# A helical minibinder against a DUF1320 domain-containing protein

Target, a DUF1320 domain-containing protein from Oscillospiraceae (possibly a single domain of it): MSCWEVKDYLGELTDISAYKEEEILPLCRSCIKEIDSRLKPDADREDFRVIAAAAGLAYYKLALKKSSLESEPSITSFKAGDVSIEQDSKTVEDFLERAKDFYDKKSADIIPLCKDDSFAFNQIKVM

Starting design, a 68-residue minibinder: SIIKMIRRNYKKFIKKFRKLNKDFGFDLPIKEFKLAYKLGDDEIVEDFYKYVLKFAKKSGLEDFLKIN

Folding the sequences together gives this model.
Amino acid sequence: MSCWEVKDYLGELTDISAYKEEEILPLCRSCIKEIDSRLKPDADREDFRVIAAAAGLAYYKLALKKSSLESEPSITSFKAGDVSIEQDSKTVEDFLERAKDFYDKKSADIIPLCKDDSFAFNQIKVM
Amino acid sequence: SIIKMIRRNYKKFIKKFRKLNKDFGFDLPIKEFKLAYKLGDDEIVEDFYKYVLKFAKKSGLEDFLKIN
């Protein structure tokens, strides 16, 4: 499982062109390590469900980071000159809910591949 | 090791990756790979080779990536 594969999938889920590569690729690799730690030793790491779960985790972590940044400081530079502007707080909430929903579904898809107790108490840490 | 092979043959691999894009339509993110190489992100650089190898195997082009 390659972080470049996870990045490709993440780019299908959301526009990542605005992010620096030095942010995205380490995020994708971190998400791979987190998913891998939950897998049974003999699980196929090339199973597309595993790749999708890692991408979903990366997507959710991006949404959490966006939500944190846009709710705290006044980011007026993002409000100026944009043609398709909606309410930023509602748009961020919708983005976060979509990302969480996607990750929850993909996380459920890999349950058969995971260690029996790996989902007993999982928390997502924002990096 | 993969990273040592890549370092010894960096210019050759860049040419191979460009040719895979030009002649075989792989659409590889070579600029991003060069940045990762410059920054010394060895794990990300090794992951790129594995990523390219996966596409090459699917296309019957695995031998194209051999350095010999």

The starting design sat against the target's N-terminal residues, Ser2, Cys3, Trp4, Glu5 and Asp8, and a helical stretch carrying Glu21, Leu25, Pro26, Arg29 and Lys33. It also reached the target's Glu46, in a loop. The site thus mixed nonpolar surface with charges of both signs. Binder helix 3 supplied most of the contacts, with others from helix 2 and the loop before it.

All structures and binding changes described here were computed, and none was measured in the lab. Each round made one substitution in the working design, meaning the best design up to that point, and was judged against it.

## Binder helix 1

Round 1 evaluated K4F. This binder was predicted to bind more strongly than the starting design. Position 4 lay in binder helix 1, and neither the original lysine nor the new phenylalanine kept any lasting contact with the target, so the contacts did not explain the gain. Trading a flexible, charged side chain for an aromatic one may have affected the binder's own packing, though that is conjecture. K4F was carried forward into the working design.

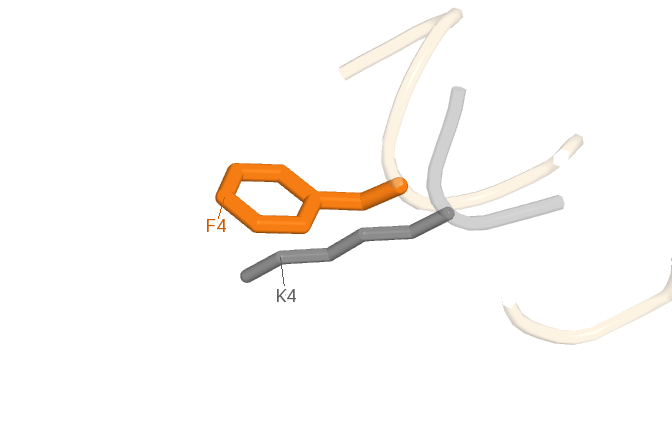
K4F, with the old side chain in gray and the new one in orange; target residues, blue in these close-ups, are too distant to appear here. Dashes in these pictures mark polar contacts in a single prediction; only those that persist from model to model count as bonds in the text.

## The acidic residues facing target Arg29

Taken on its own, D47E in round 2 appeared to disfavor predicted binding strongly. Asp47, in binder helix 3, had packed against the target's Ser2 and Cys3, with a backbone hydrogen bond to Ser2 and a hydrogen bond to the backbone of Cys3. It had also formed a salt bridge with target Arg29. With glutamate there, the binder could not be placed reliably on the target. The charge was unchanged, which suggests that the extra methylene moved the carboxylate out of register with its partners. Asp47 was retained.

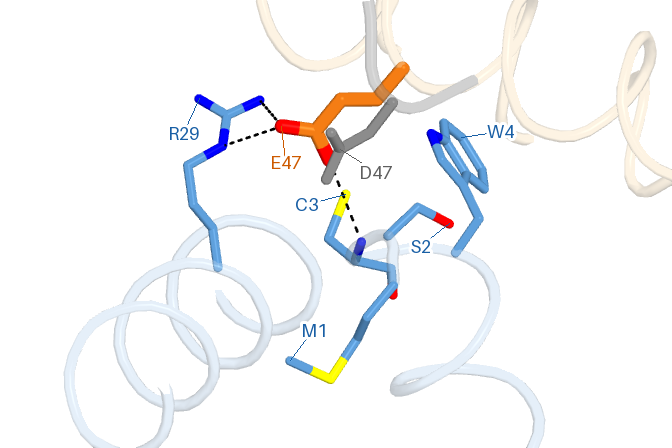
D47E beside target Met1, Ser2, Cys3, Trp4 and Arg29.

For E43R in round 3, the predicted outcome was a large loss of affinity. Glu43, one turn earlier in binder helix 3, had lain against target Arg29 and formed salt bridges with both Arg29 and Lys33. The arginine variant gave no dependable model of the complex. Reversing the charge probably replaced attraction to this basic patch with repulsion, and the substitution was dropped.

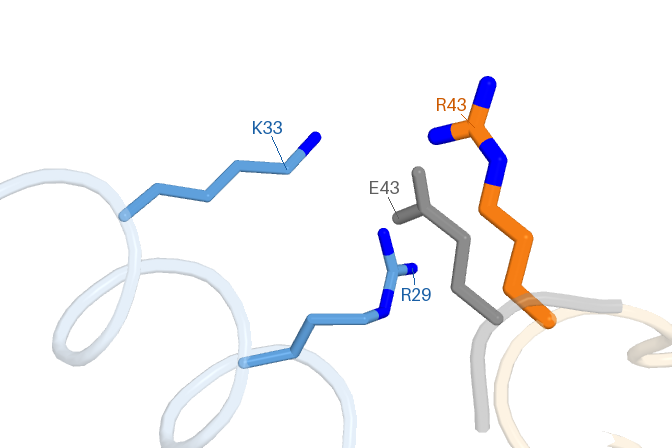
E43R with target Arg29 and Lys33.

## Binder helix 2 opposite target Trp4 and Glu21

In round 4, it seemed that E32Y would leave affinity for the target far lower. Glu32, in binder helix 2, had packed against the target's Trp4 and Glu21, bringing two negative charges close together. Tyrosine removed that apparent conflict and offered a ring that could in principle pack with tryptophan, yet the variant's position on the target was uncertain. It was not kept.

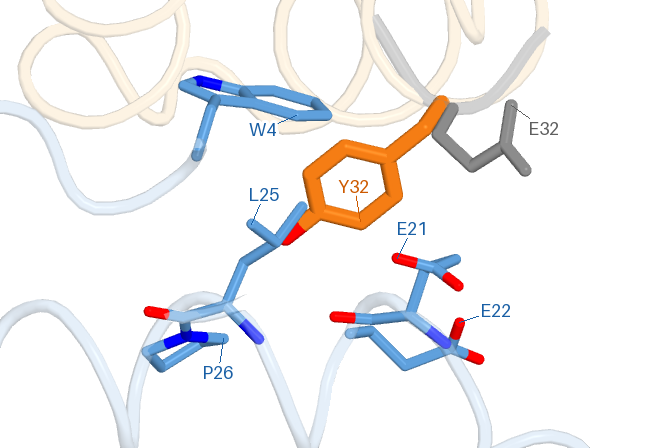
E32Y laid onto the earlier design's pose, near target Trp4, Glu21, Glu22, Leu25 and Pro26.

Round 5 evaluated E32S, and this binder was expected to bind much more weakly than the working design. Serine also removed the negative charge beside target Glu21, but offered little to replace the glutamate's packing against Trp4. Again no trustworthy binding mode emerged. With a small residue faring as poorly as a large one, bulk alone could not account for both losses.

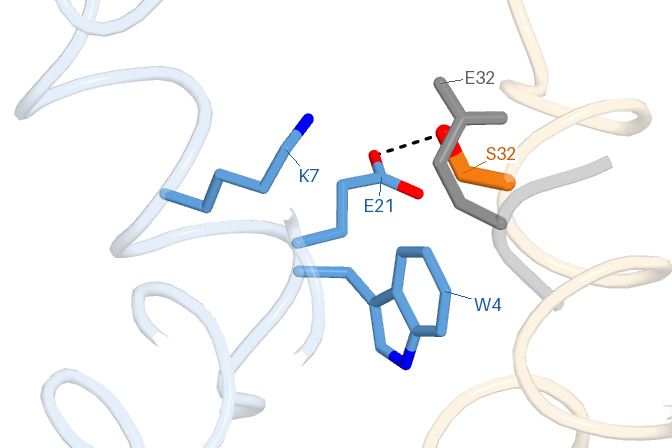
E32S with target Trp4, Lys7 and Glu21.

By itself, E32I in round 6 appeared to weigh heavily against binding in the model. Isoleucine offered a branched, nonpolar surface to target Trp4, but it too left the docking unresolved. Aromatic, small polar and aliphatic replacements had now all fallen well short, so binder Glu32 stayed. Its charge or its long, unbranched shape may have mattered, although the contacts did not show why it was preferred so close to another glutamate.

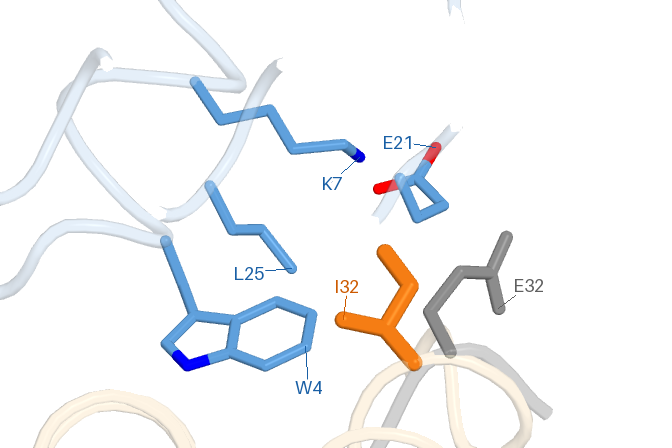
E32I laid onto the earlier design's pose, near target Trp4, Lys7, Glu21 and Leu25.

## Binder helix 3 along the target's N-terminus

For D47N in round 7, the prediction was a steep drop in affinity. Asparagine is about the size of aspartate and can still form hydrogen bonds, but it cannot make a salt bridge with target Arg29. The variant had no reliable bound arrangement in which to check the contacts with target Ser2 and Cys3. Since D47E had kept the charge and D47N the size, binder position 47 seemed to need both, and it remained aspartate.

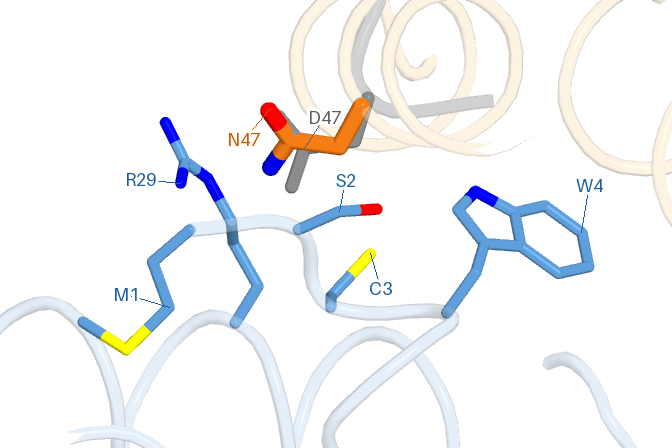
D47N laid onto the earlier design's pose, beside target Met1, Ser2, Cys3, Trp4 and Arg29.

In round 8, Y51R looked to leave computed affinity much lower. Tyr51, in binder helix 3, had packed against the target's Trp4, Glu5 and Asp8 and made a hydrogen bond to Asp8. Arginine might have paired with those acidic residues, but the model found no convincing fit for the variant. A complementary charge was apparently no substitute for a rigid ring holding a hydroxyl in place. Tyr51 was retained.

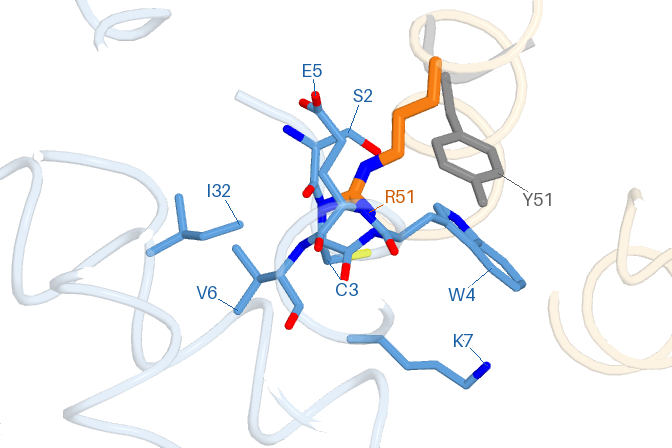
Y51R laid onto the earlier design's pose, with target residues including Ser2, Trp4, Glu5 and Lys7.

## The surface around target Trp4

Round 9 evaluated A36F. This binder was predicted to bind more strongly than the working design. Ala36, in binder helix 2, had made no persistent contact with the target, whereas phenylalanine reached the target's Trp4, Glu21, Glu22, Leu25 and Pro26. The neighboring binder residue Leu35 also began to pack against Glu22. The ring most likely filled room that alanine had left empty, covering nonpolar surface and widening the interface. A36F joined K4F in the working design.

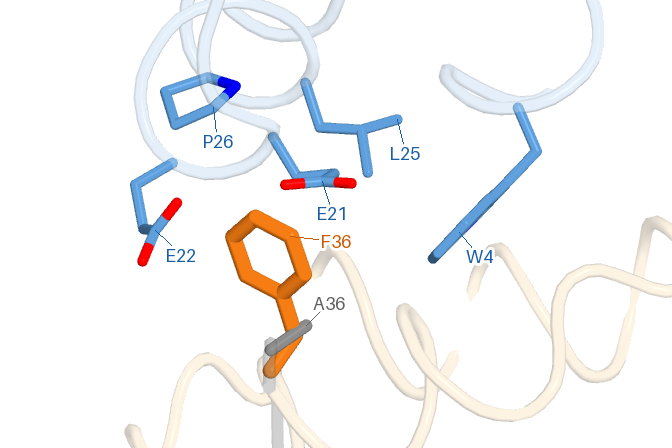
A36F among target Trp4, Glu21, Glu22, Leu25 and Pro26.

Taken alone, P29F in round 10 appeared highly unfavorable for modelled binding. Pro29, in the binder loop before helix 2, had rested against target Trp4. With phenylalanine, the complex could not be modelled with confidence. Proline is compact and restricts the backbone, so the substitution may have loosened the loop or crowded the tryptophan. It was dropped.

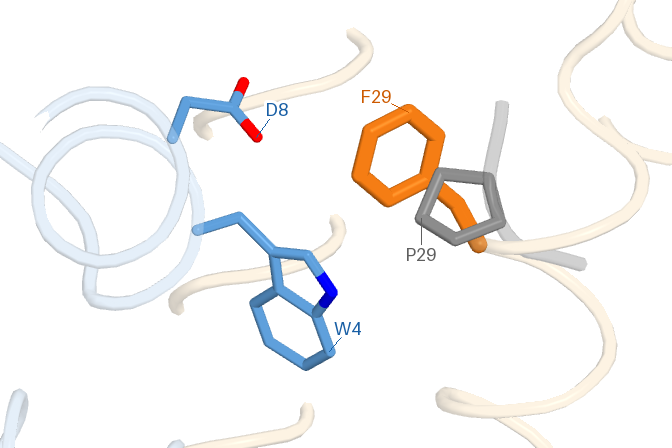
P29F with target Trp4 and Asp8.

For Y51F in round 11, the computed outcome was a large loss of affinity. The binder's phenylalanine still packed against target Trp4 and Glu5, but both the hydrogen bond and the packing with Asp8 were gone. The two side chains differ only by a hydroxyl, which pointed to the link with Asp8 as an important part of the interface. Together with Y51R, this suggested that neither a ring nor a hydrogen-bond donor was enough alone. Tyr51 stayed.

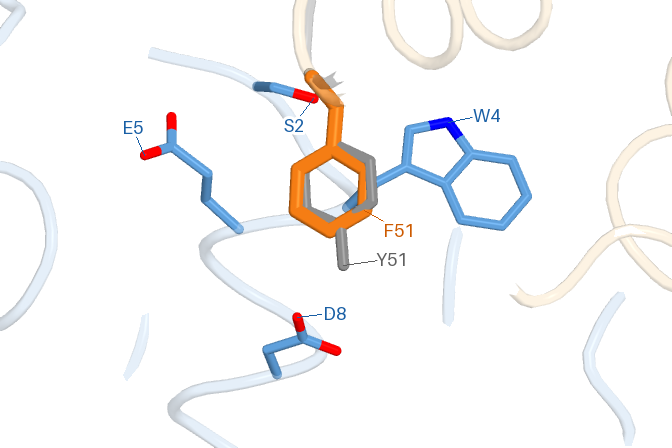
Y51F with target Ser2, Trp4, Glu5 and Asp8.

In round 12, it seemed that F48Y would leave affinity for the target about where it was. Phe48, in binder helix 3, had packed against target Trp4, and tyrosine did the same. The added hydroxyl gained no new partner on the target, so the ring presumably did the work in both versions. The working design kept Phe48.

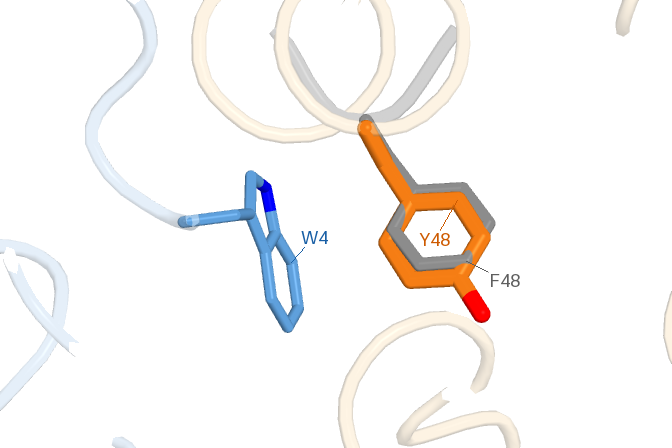
F48Y against target Trp4.

Round 13 evaluated F48K, which was predicted to bind far more weakly than the working design. Lysine replaced the ring that had met target Trp4 with a flexible, charged chain, and the binder's placement became unreliable. Given that tyrosine had been tolerated, position 48 appeared to need a broad, largely nonpolar face against the tryptophan. The substitution was not carried forward.

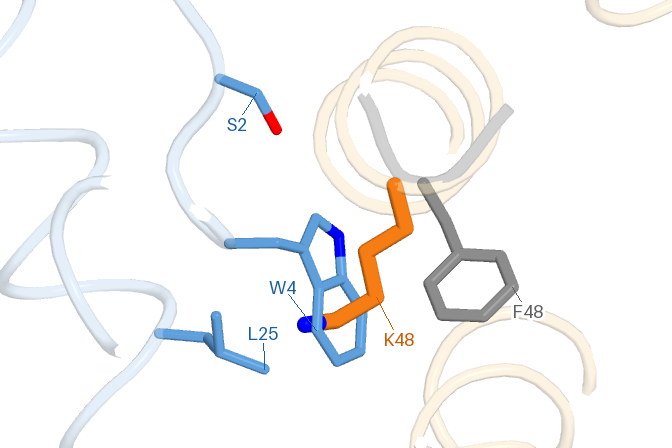
F48K laid onto the earlier design's pose, near target Ser2, Trp4 and Leu25.

On its own, I44W in round 14 appeared to disfavor predicted binding by a wide margin. Ile44, in binder helix 3, had nestled among the target's Cys3, Trp4, Leu25, Pro26 and Arg29, with a backbone hydrogen bond to Trp4. The tryptophan variant yielded no well-defined complex. Unlike position 36, this spot was already closely packed, and the indole was probably too large for it. Ile44 was retained.

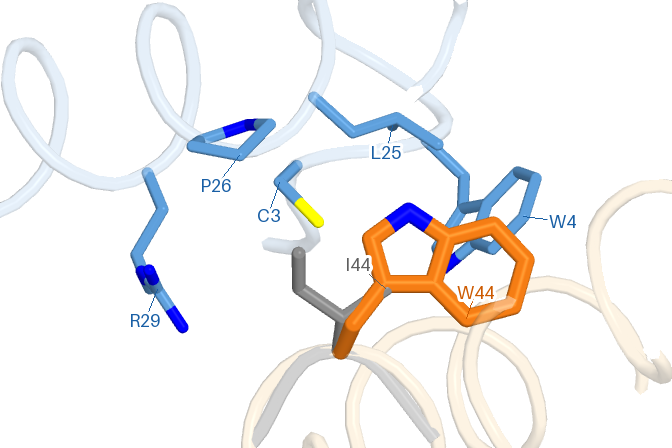
I44W laid onto the earlier design's pose, among target Cys3, Trp4, Leu25, Pro26 and Arg29.

## Charged residues at the edges of the site

For D41N in round 15, the predicted outcome was a large gain of affinity. Asp41, in the binder loop before helix 3, had formed a salt bridge with target Arg29 in the working design, while asparagine made no regular contact with the target. Arg29 instead packed against binder Asp47 and formed a salt bridge with it, a pairing seen in the starting design that had since lapsed. Binder Ile44 lost its contact with Arg29.

One reading is that Asp41 had competed for the arginine, and that neutralizing it freed Arg29 to pair with the better-placed Asp47. Giving up a salt bridge can therefore be favorable when its partner has another option. D41N was added to the working design.

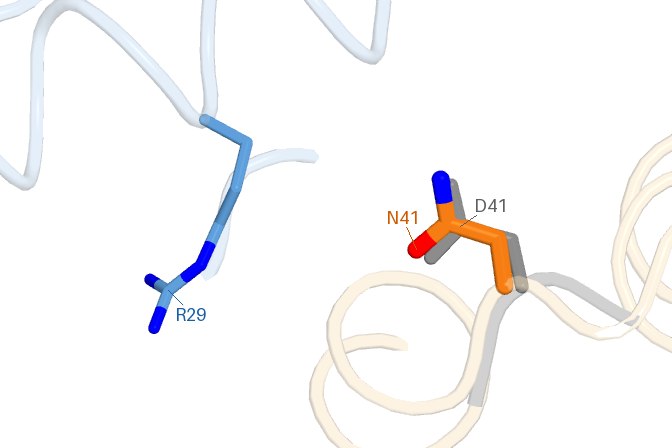
D41N with target Arg29.

In round 16, K54N looked to leave predicted affinity essentially unchanged. Lys54, in binder helix 3, had packed against target Glu5 and formed salt bridges with Glu5 and Glu46. The shorter, neutral asparagine only grazed Glu5. Those salt bridges seemed to add little, perhaps because ion pairs at the rim of an interface compete with water. The working design kept Lys54.

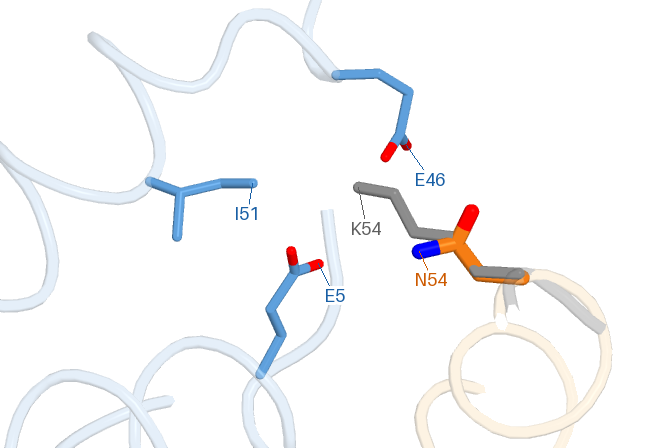
K54N with target Glu5, Glu46 and Ile51.

## The resulting design

The best design overall was K4F+A36F+D41N. It was predicted to bind far more strongly than the starting design, and its interface was modelled with confidence.

Final sequence: SIIFMIRRNYKKFIKKFRKLNKDFGFDLPIKEFKLFYKLGNDEIVEDFYKYVLKFAKKSGLEDFLKIN

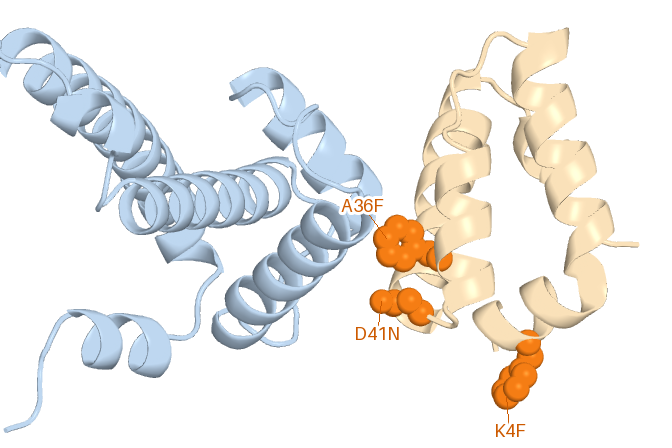
The whole final complex, with the target in pale blue, the binder in pale orange and the side chains that differ from the start as orange spheres.

## What this target wants from a binder

The predictions favored a close-fitting, largely nonpolar surround for target Trp4 and the adjacent Leu25 and Pro26. On the binder, that meant proline at 29, phenylalanine at 36, isoleucine at 44 and either phenylalanine or tyrosine at 48. Extra bulk was favored where alanine had left room at 36, but disfavored at 29 and 44, as was lysine at 48.

The polar contacts favored specific side chains: Glu43 facing target Arg29 and Lys33, Asp47 linking the target's N-terminal backbone to Arg29, and Tyr51 with its hydroxyl on target Asp8. Binder Glu32 was preferred to every replacement tried, despite its closeness to target Glu21. Position 54 accepted lysine or asparagine, and phenylalanine was favored at binder position 4 for reasons the contacts did not reveal.

The computed results argued against reversing the charge at 43, lengthening or neutralizing Asp47, and removing the hydroxyl at 51. They also favored neutral asparagine over aspartate at 41, where an acid appeared to draw target Arg29 away from binder Asp47.